# A minibinder at the surface of KdsD

The target was arabinose 5-phosphate isomerase KdsD.

Target sequence: MGIAASEFEDAYEDVEADEDTEKISCTILTEPIRGLEFREPICVQSDTAVRDAATAMNDARVGCVLVMEGDRLIGIFTERDILKKVVGRLDLDSPIGQAMTPNPETVGMDDGIAYALNKMHVGGYRHIPVLDRQGRPVGVVSIRDVVRFIVSLFPSAVLNVPPEPSLAARELDGG

Starting binder: MEFFKNLSDAIAFAKEPMSKGGSPLSPSEILQALYRLVYEGDDDDDNEEFFDFLVDQLIEYLKRFL

Folding the sequences together gives this model.
Amino acid sequence: MGIAASEFEDAYEDVEADEDTEKISCTILTEPIRGLEFREPICVQSDTAVRDAATAMNDARVGCVLVMEGDRLIGIFTERDILKKVVGRLDLDSPIGQAMTPNPETVGMDDGIAYALNKMHVGGYRHIPVLDRQGRPVGVVSIRDVVRFIVSLFPSAVLNVPPEPSLAARELDGG
Amino acid sequence: MEFFKNLSDAIAFAKEPMSKGGSPLSPSEILQALYRLVYEGDDDDDNEEFFDFLVDQLIEYLKRFL
Repeated sequence: MGIAASEFEDAYEDVEADEDTEKISCTILTEPIRGLEFREPICVQSDTAVRDAATAMNDARVGCVLVMEGDRLIGIFTERDILKKVVGRLDLDSPIGQAMTPNPETVGMDDGIAYALNKMHVGGYRHIPVLDRQGRPVGVVSIRDVVRFIVSLFPSAVLNVPPEPSLAARELDGG
Repeated sequence: MEFFKNLSDAIAFAKEPMSKGGSPLSPSEILQALYRLVYEGDDDDDNEEFFDFLVDQLIEYLKRFL
């Protein structure tokens, strides 16, 4: 890991704390969503039974599915929706359109990661669909995935923490 | 800023401003604590509240540049 190299340039070191803060902010504010690794979404049609959607979530070990009308995203169905809207309230054969969260907030691949973070945090969403330029879902990210990615953008020497194990196995030099 | 040796230290450091309304954490402090939560924390209620606090602090910092 890096040695603190500040000892050679005292005049520059006097402002280094401000530069580190500015670099952190600038990096986060300019990083696009496309930099995240996200899974292909599980998509279902609006007339899919809640039972089948829940089975698909369980089998794929995902916390949500996207609800489609044809090729258009119209909703998201989450584990939280199961607890709040289905258990004791809806027949499991009901269409998922009756249990989904309609018209979810989304982001595009070129949107900033800070924008996505703010959107999820302010809206209280744990998941946000990622759309391509044609409006088709290409992924779903969780707020923890976004935070995990943000943290990974900064070298362990700057943050003074151990490297992420998966990143350490694939470590990227500035080559 | 001192290196956080574990999640408990990171939580203790950050919770003082959270509980006392003290000065906002720096971006580096926020990111260090978030690193510990993401890689070392579990999903209990205390960690979720702390996670939300740290995300709120990070967003407030980033708004200075928007």

Every structure and effect reported here rests on computational prediction, not on measurement.

## The end of the binder's helix 3

The first mutant was Arg36Phe/Asp43Arg/Tyr61Phe/Phe65His. In the starting design, the initial reference, Arg36 grazed target Val161 and Pro162, Asp43 formed a salt bridge with target Arg144, Tyr61 touched target Thr21, and Phe65 met target Ser25 and Leu29. Compared with the reference, the mutant showed a gain in predicted affinity and replaced it. Phe36 settled against target Val161 and Pro162, Phe61 covered target Thr21, Ile24 and Ser25, and His65 met target Thr21 and Ser25. Broader packing may have outweighed the repulsion of Arg43 by target Arg126 and Arg144.

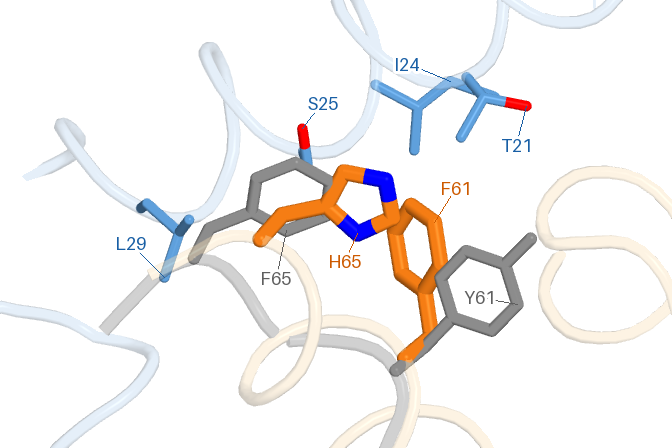
Tyr61Phe/Phe65His, with old side chains gray, new ones orange, and target Thr21, Ile24, Ser25 and Leu29 blue. Dashes in these pictures mark polar contacts in a single prediction; the text goes by what most predictions agree on, which may be fewer bonds.

Leu37Phe/Leu62Ile/His65Asn altered those His65 contacts, Leu62 on target Ile28 and Leu29, and Leu37, which skimmed target Arg144. Of the two designs, the reference was by far the better predicted binder. Phe37 made a backbone hydrogen bond to target Arg144, but Ile62 scarcely reached target Leu29 and Asn65 had no stable partner, suggesting that the helix end had loosened.

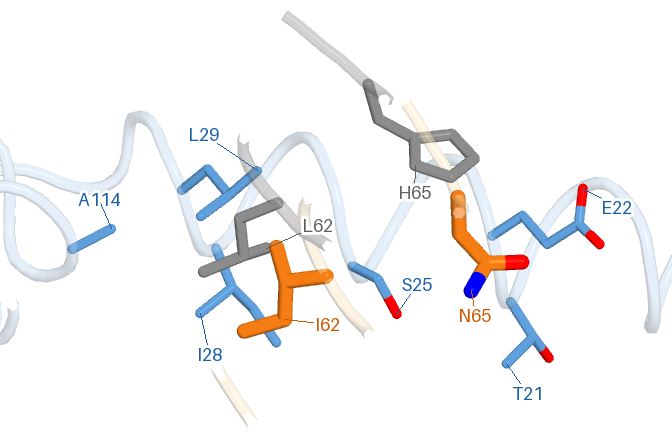
Leu62Ile/His65Asn beside target Thr21, Ser25, Ile28 and Leu29.

## The face of the binder's helix 2

In Gln32Tyr/Leu34Met/Arg43Trp/Val55Ser, the original glutamine had hydrogen-bonded to the backbone of target Leu159, while the others had touched target Val147, Arg144, and Leu117 with His121, respectively. In brief, predicted binding was far worse. No reliable arrangement of the complex emerged, so contacts could not explain the loss.

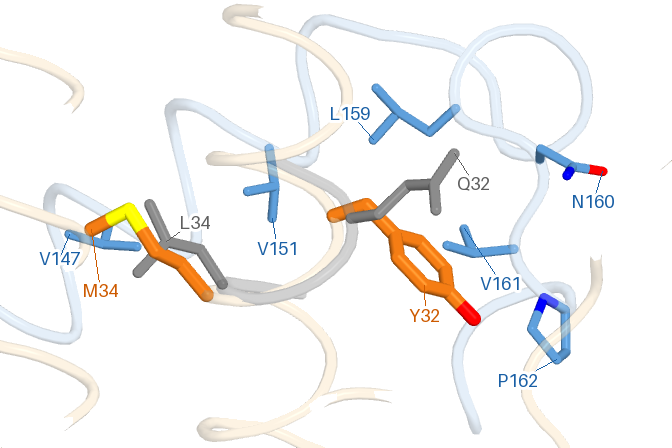
Gln32Tyr/Leu34Met laid onto the reference pose, near target Val147, Leu159 and Val161.

Leu34Ser/Tyr39Pro/Phe51Leu/Leu62Glu replaced three residues along the target's Ile143–Arg148 stretch, plus Leu62 on target Ile28 and Leu29. The computed verdict was greatly reduced binding. The binder could not be placed with confidence; polar groups at nonpolar sites and a proline within a helix were both plausible causes.

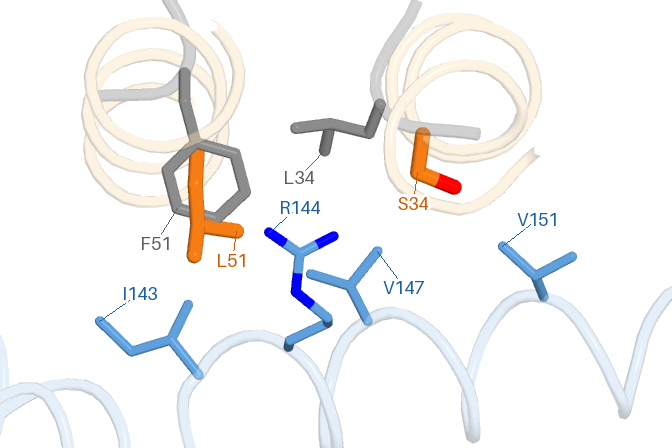
Phe51Leu/Leu34Ser with target Ile143, Arg144, Val147 and Val151.

Next came Phe3Asn/Ser28Glu/Val38Leu/Ile59Val. Phe3 had touched target Asn160 and Pro162, Ser28 had grazed target Ile24, Val38 had met target Arg148, and Ile59 had rested on target Leu117, Asn118 and His121. This binder outperformed the reference in predicted binding and took its place. Leu38 spanned target Arg144, Val147 and Arg148, Glu28 leaned on target Ile24, Asn3 stayed on target Asn160, and Val59 kept the same partners. Leucine's longer reach may have helped, although no mutant isolated it.

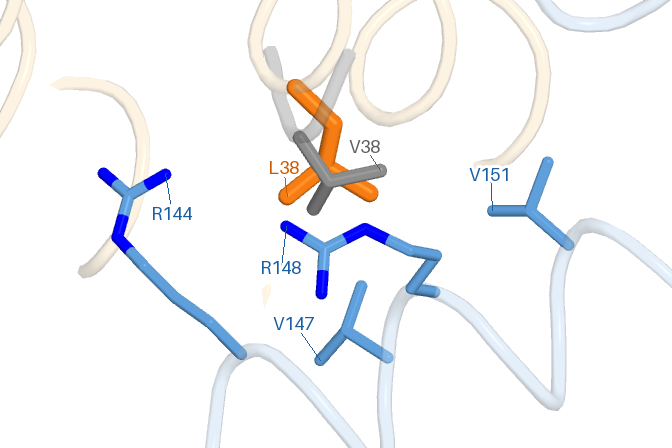
Val38Leu facing target Arg144, Val147, Arg148 and Val151.

Pro27Ser/Leu31Gln/Tyr39Asp changed Pro27 on target Thr21 and Ile24, Leu31 among target Ile24, Phe154 and Leu159, and Tyr39 on target Arg148 and Leu167. The modelled interaction lost much of its strength against the reference. Its geometry was uncertain, perhaps because polar side chains give up water for little return on a largely hydrophobic surface.

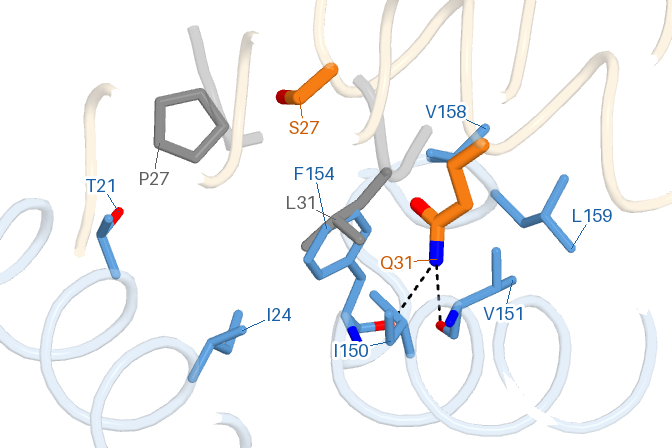
Leu31Gln/Pro27Ser near target Thr21, Ile24, Phe154 and Leu159.

## The binder's helix 3 and its neighbours

In Glu28Val/Leu58Asp/Lys63Gln/His65Leu, the outgoing residues had touched target Ile24, Leu117 with Ile150, Asn118 (faintly) and Ser25, respectively. Relative to the reference, the mutant showed a large loss of predicted affinity. The binder moved, with Gln63 hydrogen-bonding to target Asn118 and Leu65 reaching target Ile150 and Phe154, while Val28 and Asp58 made no lasting contact. Placing a charge at the nonpolar site of Leu58 probably contributed.

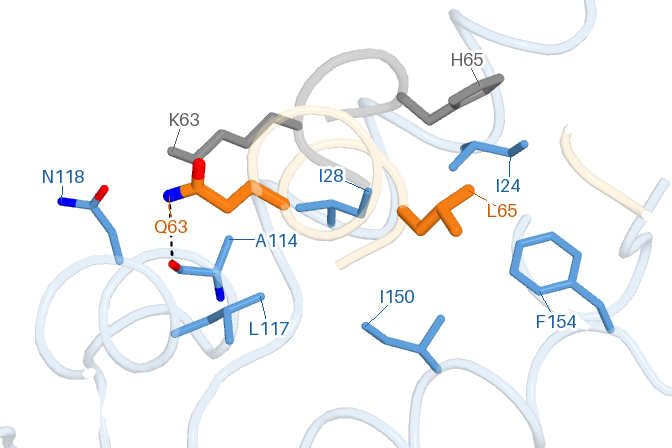
His65Leu/Lys63Gln near target Asn118, Ile150 and Phe154, with the old binder laid onto the new pose.

Leu38Met/Asp56Leu/Phe61Ser involved Leu38 on target Arg144, Val147 and Arg148, Asp56 hydrogen-bonded to target His121, and Phe61 on target Thr21, Ile24 and Ser25. Between mutant and reference, the prediction strongly favored the reference. In a shifted complex, Leu56 touched target His121, but Met38 missed target Arg148, Ser61 disengaged, and Leu31 left target Phe154 and Leu159. Serine was probably too small to replace the ring.

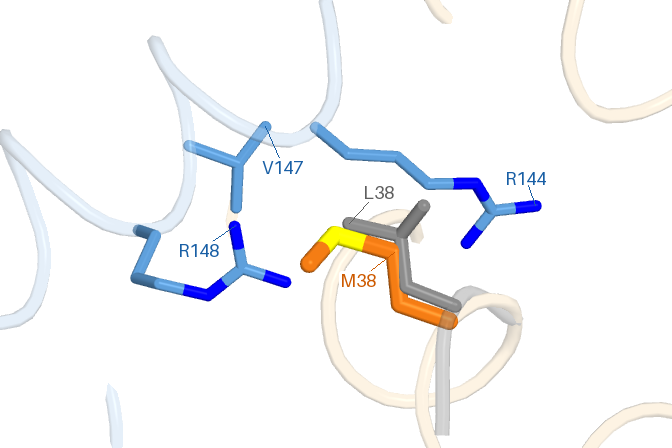
Leu38Met against target Arg144, Val147 and Arg148.

Pro27Asn/Asp42Met/His65Asn replaced Pro27 on target Thr21 and Ile24, His65 on target Ser25, and a loop aspartate with no regular partner. The prediction, in short, was much worse binding. No dependable pose was found to explain it. Both mutants containing His65Asn fared badly, though neither tested it alone.

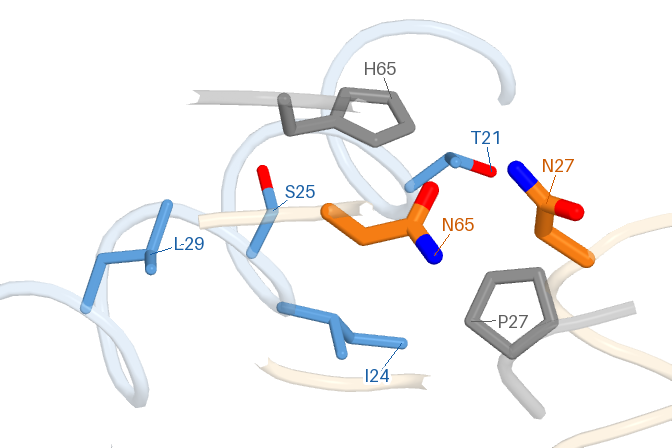
His65Asn/Pro27Asn laid onto the reference pose, beside target Thr21, Ile24 and Ser25.

Asp56Ser/Phe61Leu/Leu62Ile revisited the hydrogen bond to target His121 and the packing along the target's Thr21–Leu29 stretch. The verdict was sharply reduced binding in the model. The binder repositioned: Ser56 touched target His121 and Ile62 met target Ile28, Leu29 and Ala114, but Leu61 retained only target Thr21, and Gln32 lost its bond to target Leu159. Leucine apparently could not cover the surface that phenylalanine had.

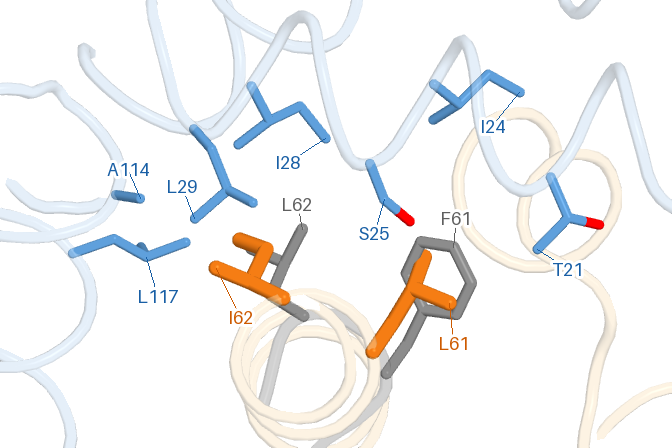
Leu62Ile/Phe61Leu with target Thr21, Ile28, Leu29 and Ala114.

## Around the target's Leu159 and His121

Gln32Asn/Asp46Glu/Asp56Ser/Leu66Gln altered Gln32 and Asp56, hydrogen-bonded to target Leu159 and His121, along with the unengaged Asp46 and Leu66 on target Leu29. The predicted interaction kept roughly the strength of the reference, which was retained. Asn32 and Ser56 only brushed their partners, while Gln66 still lay on target Leu29. Neither hydrogen bond therefore seemed essential.

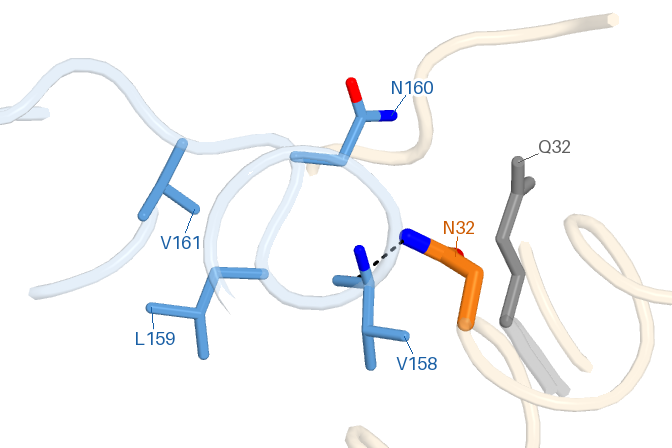
Gln32Asn beside target Val158, Leu159, Asn160 and Val161.

Leu31Ile/Gln32Val/Tyr35Val/Asp56Gln changed the same two hydrogen-bonding residues, plus Leu31 on target Ile24, Phe154 and Leu159, and Tyr35 on target Val151 and Val161. Against the reference, this binder showed a steep fall in computed affinity. Gln56 preserved the bond to target His121, but the pose changed, leaving Ile31 on target Val151 and Phe154, and Val35 on target Val151 alone. Three β-branched residues, which generally suit helices poorly, may have disturbed this face.

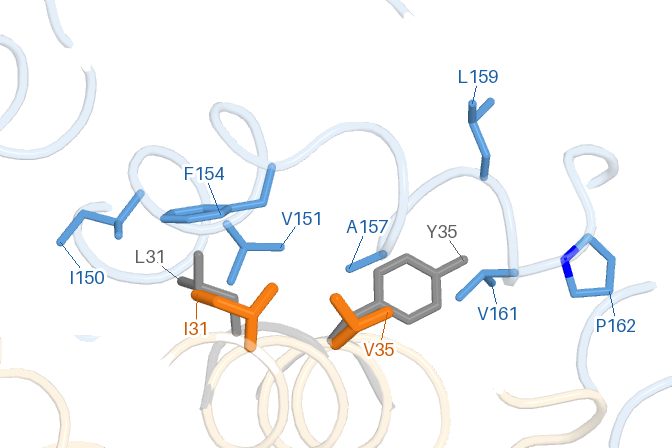
Tyr35Val/Leu31Ile near target Val151, Phe154, Leu159 and Val161.

In Tyr39Leu/Asp52Asn/Val55Ala/Phe61Tyr, Tyr39 had touched target Arg148 and Leu167, Val55 and, faintly, Asp52 had met target His121, and Phe61 had covered target Thr21, Ile24 and Ser25. Of the pair, the reference was expected to bind far better. The mutant had no trustworthy placement, so the cause remained open, though smaller side chains at binder positions 39 and 55 may have cost packing.

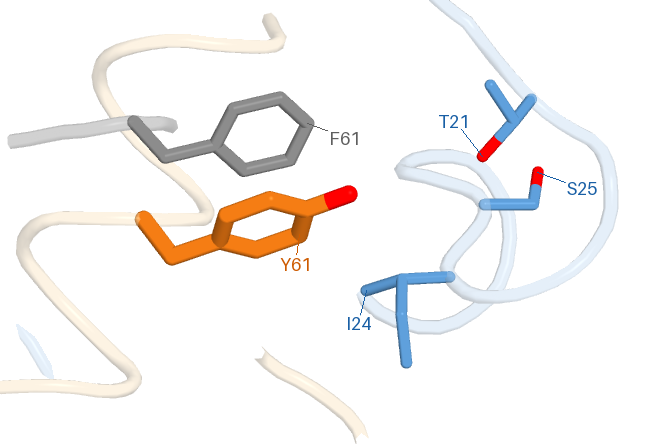
Phe61Tyr beside target Thr21, Ile24 and Ser25.

Ile11Lys/Asp46Glu/Asp56Ala changed two residues without persistent target contacts and the aspartate bonded to target His121. In a word, predicted binding was better, and this mutant became the reference. Lys11 and Glu46 remained unengaged, and Ala56 hardly reached target His121. The contacts did not explain the gain, but the hydrogen bond again looked dispensable.

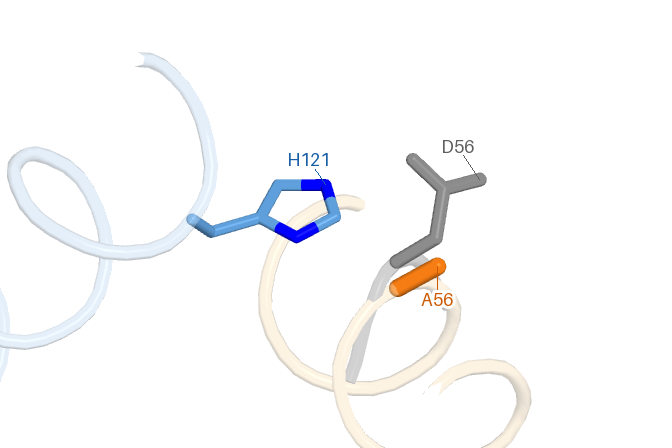
Asp56Ala next to target His121.

## The target's arginines and the adjoining nonpolar surface

Of the residues replaced in Lys5Arg/Asn6Tyr/Leu38Lys/Glu40Arg, only Leu38 had consistently touched the target, at Val147 and Arg148. The computed verdict was much weaker binding than the reference's. Lys38 kept target Arg148 but lost Val147. Extra positive charge near the target's arginines may have compounded the lost packing.

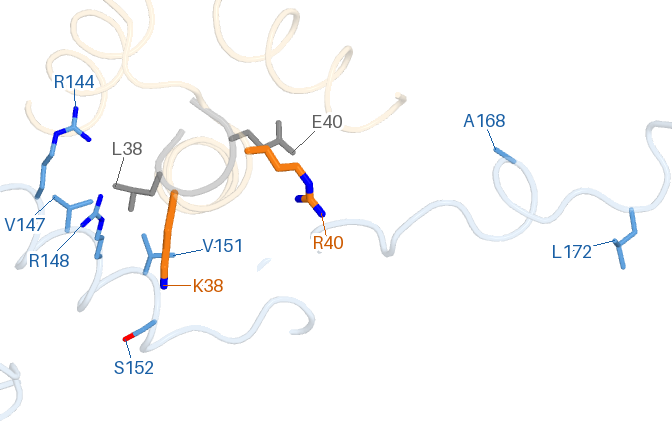
Leu38Lys/Glu40Arg facing target Arg144, Val147 and Arg148.

Lys5Trp/Glu28Trp/Leu31Val/Leu38Glu changed that same Leu38, the unengaged Lys5, Glu28 on target Ile24, and Leu31 on target Ile24, Phe154 and Leu159. This binder fell far short of the reference in predicted binding. In an altered pose, Glu38 formed salt bridges with target Arg144 and Arg148, and the tryptophans found target Pro162 and Val158, but Val31 held only target Phe154. The new charge pairs apparently did not repay the lost hydrophobic contact.

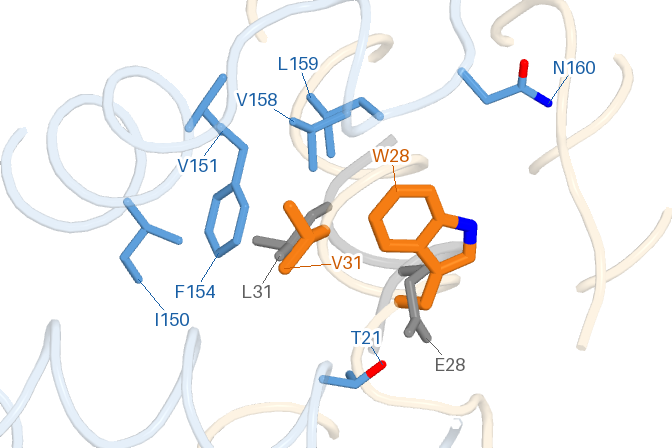
Leu31Val/Glu28Trp near target Phe154, Val158 and Leu159.

Glu40Trp/Arg43Ala/Leu58Phe replaced a glutamate with no stable partner, Arg43 against target Arg144, and Leu58 on target Leu117 and Ile150. The modelled interaction lost strength against the reference. Trp40 reached target Pro165, Ala43 lost contact, and Phe58 met target Ile24, Ile28 and Ile150 but not Leu117. Added contacts and less charge repulsion gave no obvious reason for the decline.

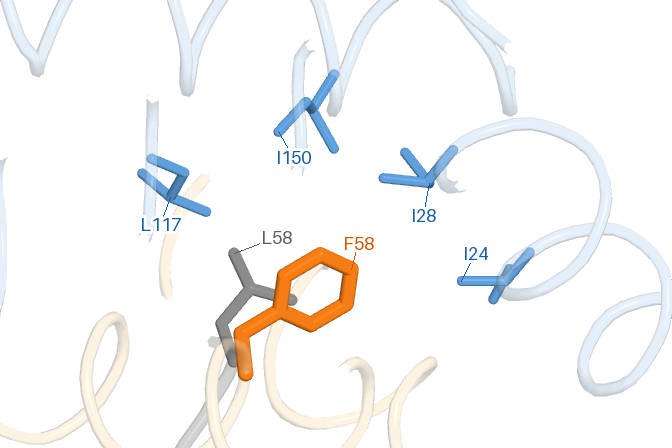
Leu58Phe among target Ile24, Ile28, Leu117 and Ile150.

Leu31Ile/Phe51Arg/Ala56Ser involved Leu31 on target Ile24, Phe154 and Leu159, Phe51 on target Ile143, Arg144 and Val147, and Ala56, which grazed target His121. Compared with the reference, the mutant showed a loss of predicted affinity. Ile31 kept those partners and added target Val151, and Ser56 changed little. Arg51 retained only target Ile143 and lay near target Arg126, while binder Glu48 moved its salt bridge from target Arg144 to Arg126. Exchanging a ring for a positive charge was a likely contributor.

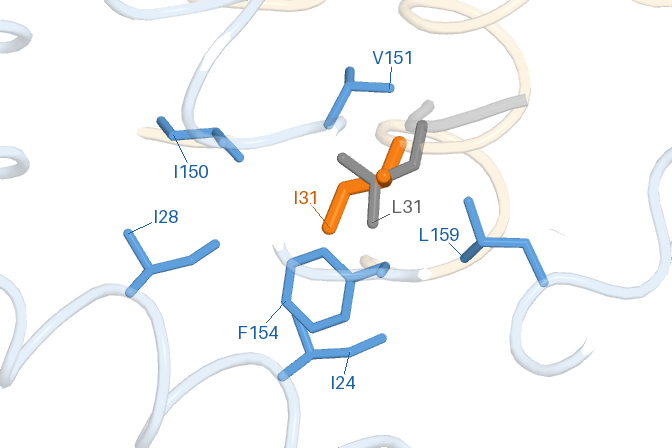
Leu31Ile among target Ile24, Val151, Phe154 and Leu159.

## The interface as a whole

The best design combined Arg36Phe/Asp43Arg/Tyr61Phe/Phe65His, Phe3Asn/Ser28Glu/Val38Leu/Ile59Val and Ile11Lys/Asp46Glu/Asp56Ala. It was predicted to bind far better than the starting design, through a confidently modelled interface.

Final binder: MENFKNLSDAKAFAKEPMSKGGSPLSPEEILQALYFLLYEGDRDDENEEFFDFLVAQLVEFLKRHL

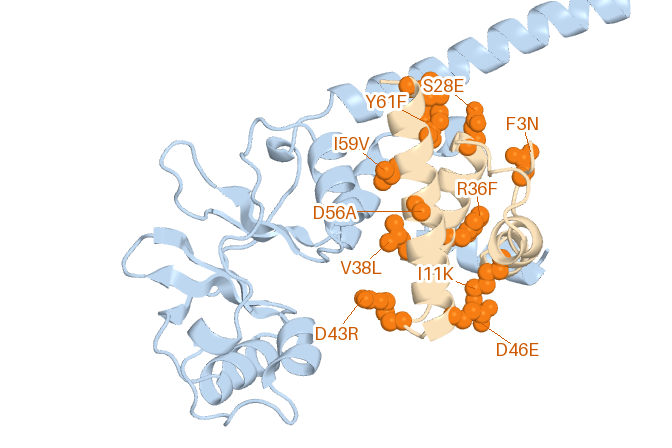
The final complex, with the target pale blue, the binder pale orange, and side chains differing from the start as orange spheres.

The predictions favored a well-fitted hydrophobic face across two binder helices, although grouped edits left each position's share uncertain. On helix 2, this meant Pro27 against target Ile24, leucine at 31 among target Ile24, Phe154 and Leu159, an aromatic ring at 35 over target Val151 and Val161, and leucines at 34 and 38 on target Val147. On helix 3, it meant phenylalanine at 51 on target Ile143 and Val147, leucine at 58 on target Leu117 and Ile150, phenylalanine at 61 across target Thr21, Ile24 and Ser25, and leucine at 62 on target Ile28 and Leu29.

The best design kept a salt bridge from Glu48 to target Arg144, whereas the hydrogen bonds from binder positions 32 and 56 appeared optional. The predictions disfavored mutants that shrank the central nonpolar side chains, crowded helix 2 with β-branched residues, or put charge at binder positions 38, 51, 58 or 62, even when new salt bridges formed.